# Fitting a nanobody to the helices of a hemerythrin-like protein

A methionine, with a greasy, flexible side chain, sits at the heart of this helical site on a hemerythrin-like domain-containing protein from Paracoccaceae. The binder was a 113-residue nanobody. All structures and binding effects described here were computed, not measured.

Target sequence: MSTLSNTPLTELTVDYGTRPTMPAMPEATDVDRRTGRRLAAIHRMHLNDVGRIGIVLDQIEAGEASGKDLSEALTNAEFAQNVRQFGSLCGRECKVLNMHHDAEEYMLFPELATKGNDALRAVVARLVEEHKVVHELLVRLERAAMALMFEVDAQKFNAARAVFRQLETVVHSHFGYEETQLEEAIGVFKVGV

Starting nanobody: DVQLVESGGGLVQPGGSLRLSCAASESYLKGKMVAWYRQGPGEQRELVAVISGRLVTYYADSVKGRFTISRDNAKNMVYLLMSNLRPEDTAVYYCNRVGGTPWGQGTQVTVSS

Numbering runs sequentially along each chain, not by an antibody scheme. The target's methionine, M146, formed a hydrophobic patch with A147, M149 and F150, which the nanobody covered with V50 and Y58 of CDR2 and framework residues L47 and A60. Nearby, the nanobody's S52, R54 and V56 gathered around target E142. The starting design served as the first running best.

## 1. G31D + T57S

With G31D + T57S, predicted affinity was essentially unchanged. In CDR1, the aspartate formed a salt bridge with target K95, which glycine had only grazed. Serine 57, like threonine, just brushed target R143 and M146. Exposed charge pairs often gain little because they displace favorable contacts with water, which may apply here. Neither edit was kept.

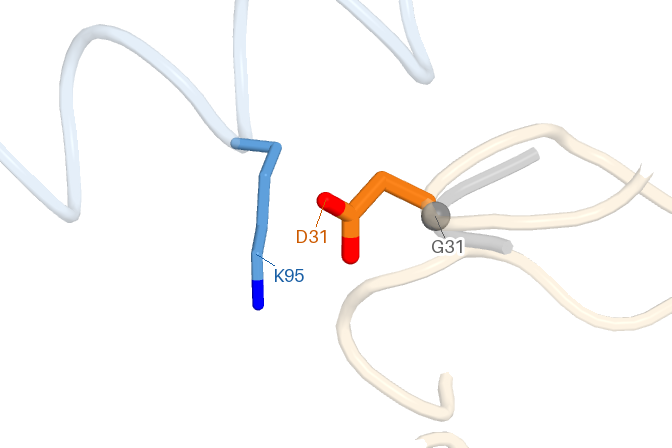
G31D is shown beside target K95, with the old side chain gray, the new one orange and target residues blue. Each close-up shows one of several predicted models, with close polar atoms joined by dashes; the discussion ignores those that don't recur across predictions.

## 2. V50P + Y59N

V50P + Y59N brought a predicted loss. Proline still lay against target M146, M149 and F150, and position 59 still skimmed F150. Elsewhere, however, binder M33 lost target G87 and binder V98 lost target R84. Proline may have distorted the strand and shifted the nanobody, though Y59N could also have contributed.

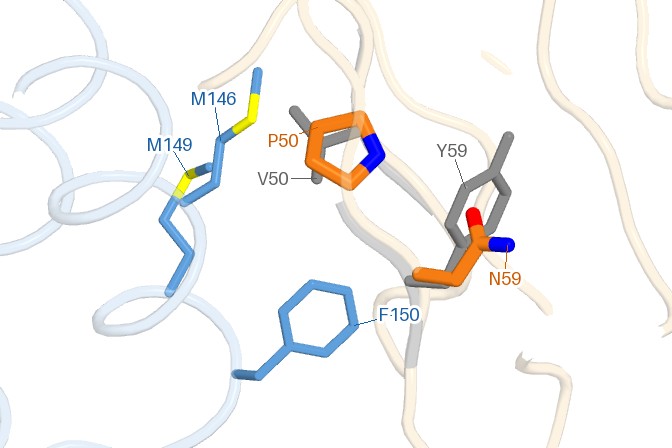
V50P + Y59N is shown with target M146, M149 and F150.

## 3. R54T + V56P

Computed binding went down sharply with R54T + V56P, and no dependable complex emerged. R54 had reached target C94, K95 and N98, hydrogen-bonded to H135 and formed a salt bridge with E142. V56 had rested on target V139, E142, R143 and M146. Shortening one side chain while constraining the nearby backbone may have been too much for CDR2.

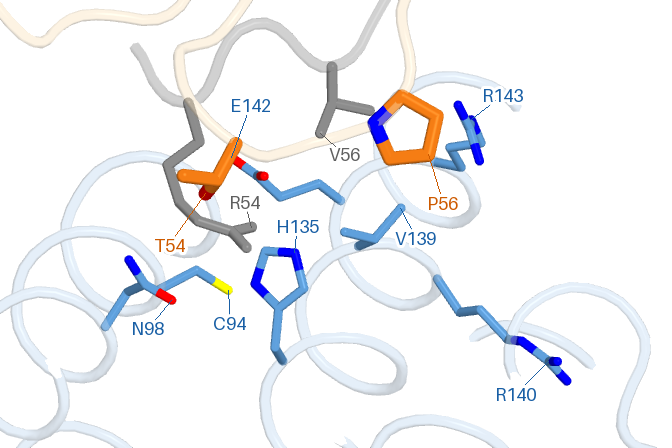
R54T + V56P is laid onto the earlier pose near target H135, V139 and E142.

## 4. K32E + V56M

The K32E + V56M variant was predicted to bind far more weakly, and its position on the target was uncertain. Binder K32 had made no lasting contact, whereas V56 lay closely against the target helix. Longer, unbranched methionine may have fitted poorly there, but the charge reversal in CDR1 cannot be excluded.

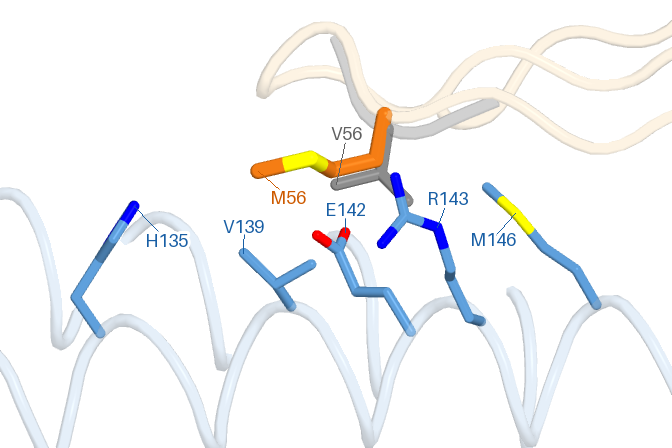
V56M is overlaid on the earlier pose beside target V139, R143 and M146.

## 5. K32M + V50L

Predicted affinity decreased steeply with K32M + V50L. Leucine kept valine's partners, target M146, M149 and F150, while methionine 32 only grazed target R92. Binder V98 gained target S88, but binder M33 lost target G87, and binder R54 lost target C94 and K95. Leucine's extra bulk may have tilted the nanobody away from these neighbors.

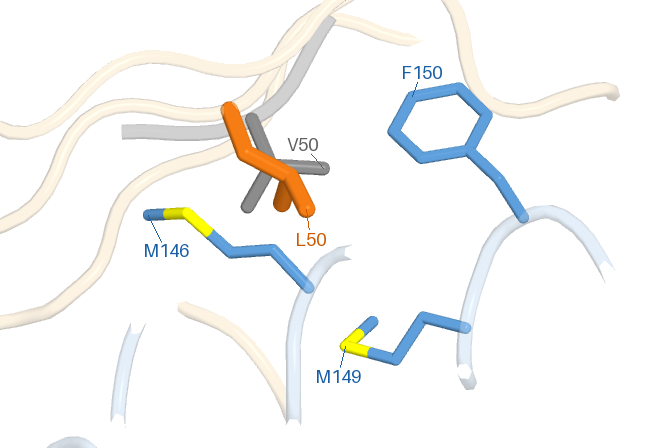
V50L is shown against target M146, M149 and F150.

## 6. G31L + V56S + V98Y

G31L + V56S + V98Y gave a large predicted loss, leaving no reliable contacts to read. Serine removed hydrophobic surface that had faced target V139 and M146. The other edits added bulk, at position 31 near target K95 and at CDR3 position 98, where valine had met target R84 and M149. Any of them could have been responsible.

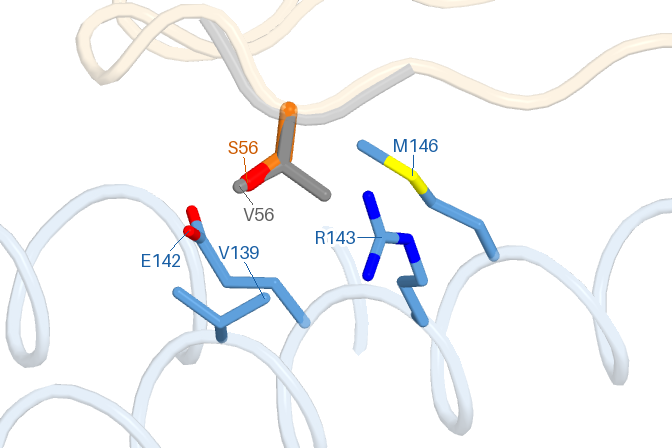
V56S is placed on the earlier pose with target V139, E142, R143 and M146.

## 7. M33Y + R54N

For M33Y + R54N, computed binding fell a long way, and the complex could not be modelled with confidence. Binder M33 had lain against target G87 and M146, where a rigid ring might struggle to fit. Asparagine 54 also lacked arginine's reach and its charge pairing with target E142.

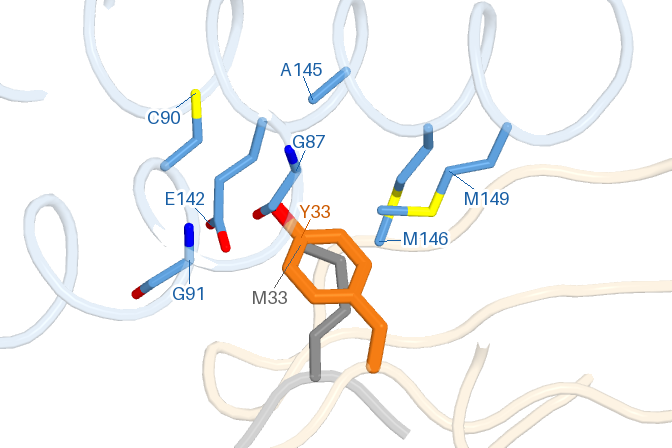
M33Y is shown near target G87, G91, E142 and M146.

## 8. K32L + V50L + V98I

K32L + V50L + V98I was predicted to bind much more weakly, with no trustworthy placement. Position 32 had been out of steady contact, but both binder valines had touched target M149. Enlarging them together may have crowded it. The shared loss with variant 5 cast suspicion on V50L, although both variants also replaced K32.

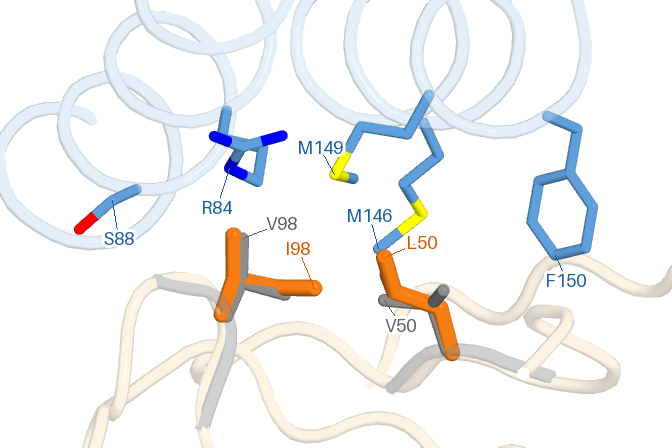
V50L + V98I is laid onto the earlier pose near target R84, M149 and F150.

## 9. S52P + V56S + Y58K

A large predicted loss followed S52P + V56S + Y58K, and no clear binding arrangement remained. Proline removed the hydroxyl of binder S52, which had hydrogen-bonded to target E142. Serine shrank the hydrophobic contact at 56, and lysine replaced a ring that had covered target M146, A147 and F150. Several supports probably went at once.

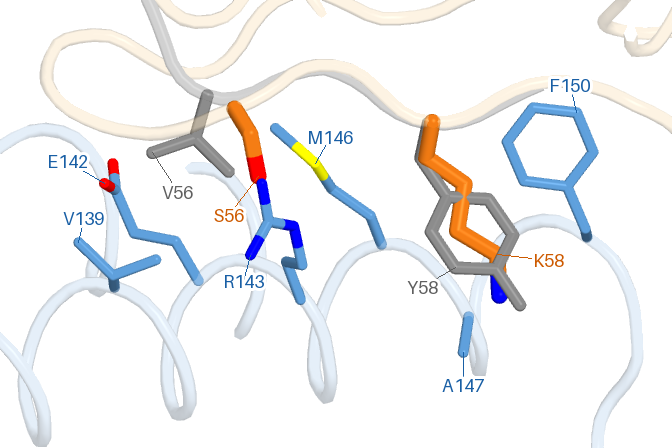
Y58K + V56S is overlaid on the earlier pose near target V139, M146 and F150.

## 10. V56Y + Y58R

With V56Y + Y58R, predicted affinity decreased greatly, and the model could not settle on a complex. Tyrosine may have been too large for valine's place beside target V139 and R143. Arginine, like lysine before it, put a charge where Y58 had faced the hydrophobic patch.

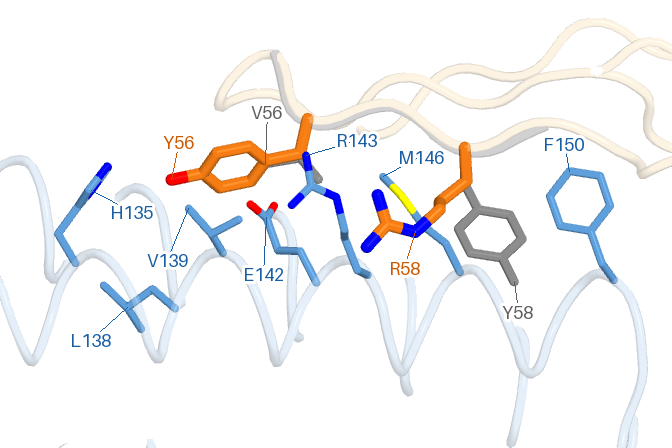
V56Y + Y58R is placed on the earlier pose near target V139, R143 and F150.

## 11. R54T + G99N

Computed binding went up with R54T + G99N, which became the running best. Threonine gave up arginine's contacts with target C94, N98 and H135, but still touched K95 and replaced the salt bridge to E142 with a hydrogen bond. In CDR3, asparagine met target R84, where glycine had had no steady partner.

The salt bridge was apparently dispensable. R54T had also appeared in variant 3, so either V56P drove that loss or G99N compensated here.

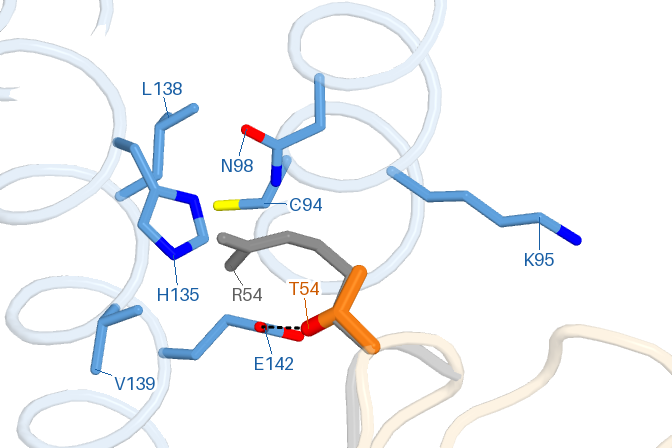
R54T is shown with target C94, K95, H135 and E142.

## 12. T54M + V56I + N99G

T54M + V56I + N99G produced a further predicted gain and became the running best. Methionine lost threonine's hydrogen bond but stretched across target C94, K95, N98, L138, V139 and E142. Isoleucine kept target V139, R143 and M146 while releasing E142. The backbone of binder G53 gained a hydrogen bond to target K95, and binder V50 lost target M149.

Restoring G99 removed its contact with target R84, so the advantage over the start lay in positions 54 and 56 together. Methionine plausibly suited a surface formed by hydrophobic residues and the carbon stems of charged ones.

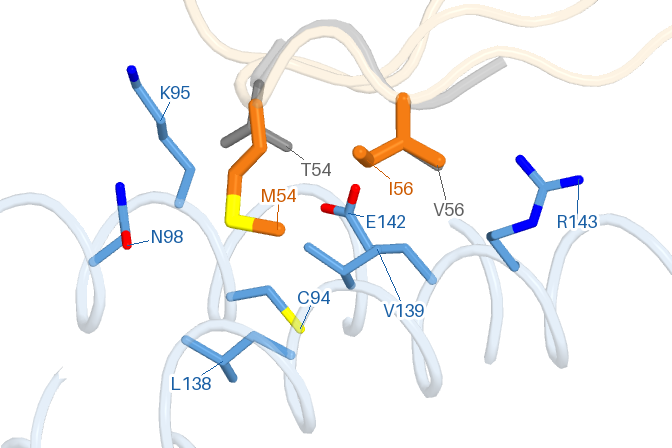
T54M + V56I is shown with target C94, K95, L138, V139 and R143.

## 13. G31H + I51L + S52Q

The G31H + I51L + S52Q variant was predicted to bind far more weakly and had no reliable placement. Binder G31 had only skimmed target G91 and K95, and binder I51 had skimmed target M146. S52 had hydrogen-bonded to target E142, making it the likeliest sensitive position: glutamine can form such bonds but needs more room.

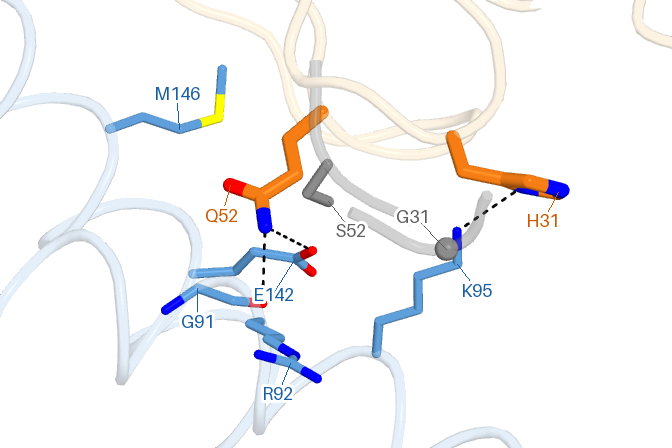
S52Q + G31H is shown near target G91, K95 and E142.

## 14. S52K + Y58R

Computed binding dropped heavily for S52K + Y58R, leaving the interface undetermined. Lysine could in principle pair with target E142, but it may have been too long for serine's place. Arginine again removed the ring that had covered target M146, A147 and F150.

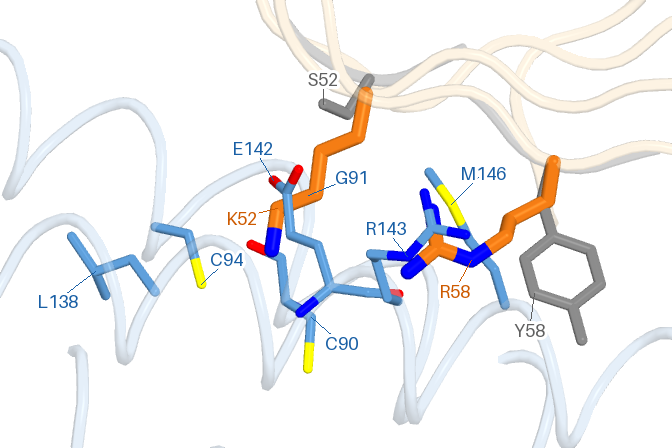
Y58R + S52K is laid onto the earlier pose near target E142, R143 and M146.

## 15. S52I + G53M + I56V

S52I + G53M + I56V led to a large predicted loss, without a credible complex. Valine 56 had served in earlier designs, so the other edits were more suspect. Isoleucine 52 could not hydrogen-bond to target E142 through its side chain, and replacing glycine may have disturbed the turn whose backbone bonded to target K95.

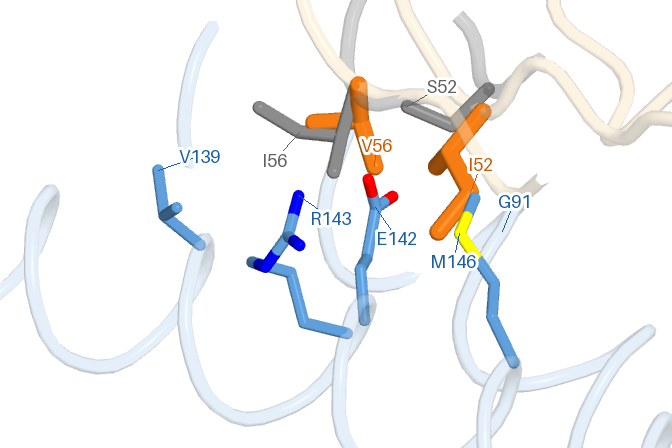
I56V + S52I is overlaid on the earlier pose near target V139, E142 and M146.

## 16. M33H + S52N + G53T

Predicted affinity decreased markedly with M33H + S52N + G53T, and the binding arrangement became uncertain. In the running best, binder M33 lay against target G91, E142 and M146, S52 bonded to E142, and G53 to K95. The new side chains were all polar, but their shapes may not have fitted this close approach.

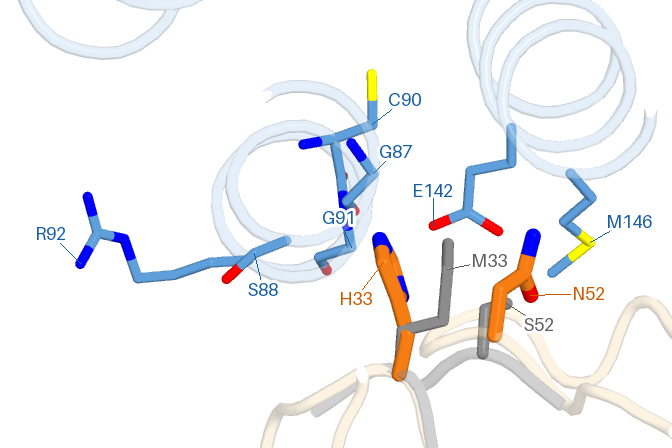
M33H + S52N is placed on the earlier pose near target G91, E142 and M146.

## 17. M54R + I56W + Y59F

For M54R + I56W + Y59F, computed binding went far down, and no firm placement was found. Arginine had been accommodated at 54 in the start, and binder Y59 had only brushed target F150. That suggested tryptophan as the main problem, too bulky for isoleucine's seat on target V139, R143 and M146.

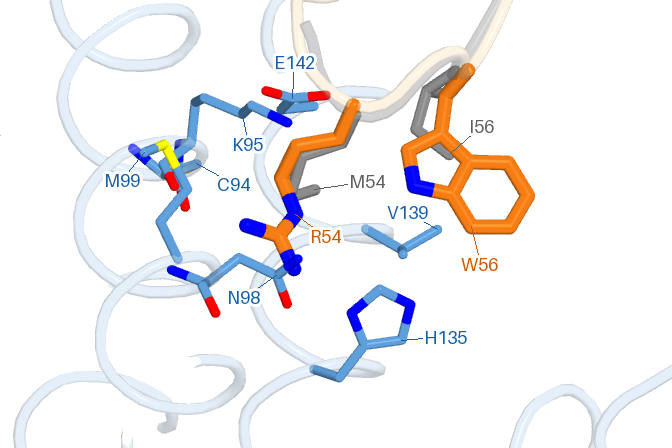
M54R + I56W is laid onto the earlier pose near target K95, V139 and E142.

## 18. M33V + T57D

M33V + T57D caused a large predicted loss, with no dependable interface to inspect. Valine may have been too short to replace methionine against target G91, E142 and M146. Aspartate added a charge where binder T57 had grazed target M146. Their effects could not be separated.

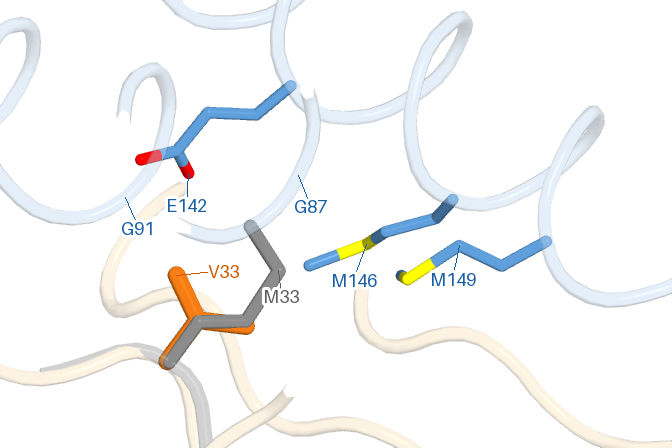
M33V is overlaid on the earlier pose near target G91, E142 and M146.

## What this target wants from a binder

The best design overall was variant 12, which differed from the start by R54M + V56I and had a confidently predicted interface.

Final nanobody: DVQLVESGGGLVQPGGSLRLSCAASESYLKGKMVAWYRQGPGEQRELVAVISGMLITYYADSVKGRFTISRDNAKNMVYLLMSNLRPEDTAVYYCNRVGGTPWGQGTQVTVSS

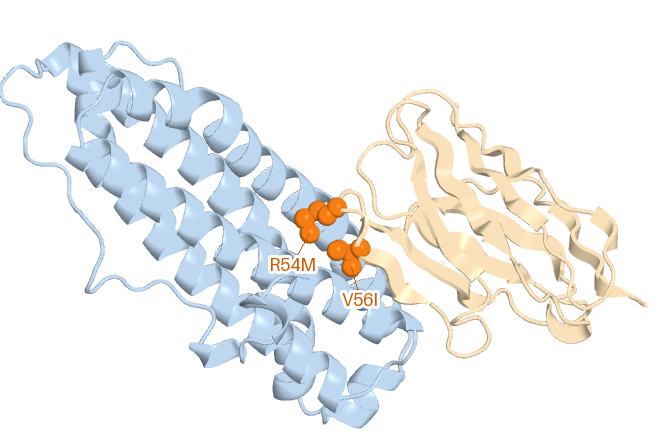
The final complex shows the target in pale blue, the binder in pale orange and the side chains changed from the start as orange spheres.

The predictions favored a close, largely hydrophobic fit led by CDR2. The preferred pairing was a long, flexible methionine at binder position 54, spanning target C94, K95, L138 and V139, with a compact, branched isoleucine at 56. Small S52 and G53 supplied hydrogen bonds to target E142 and K95. Binder V50 and the ring of Y58 covered target M146 and F150, helped by L47 and A60, while binder M33 lay against target G91 and M146, and binder V98 against target M149.

Every variant combined edits, so the cautions are inferences. The predictions argued against larger residues at 52 and 53, proline or leucine at 50, positive charge at 58 and replacing M33. At 56, they disfavored aromatics, serine, proline and methionine. Salt bridges offered no evident advantage: the designs with the strongest predicted binding relied on well-fitted side chains and a few hydrogen bonds.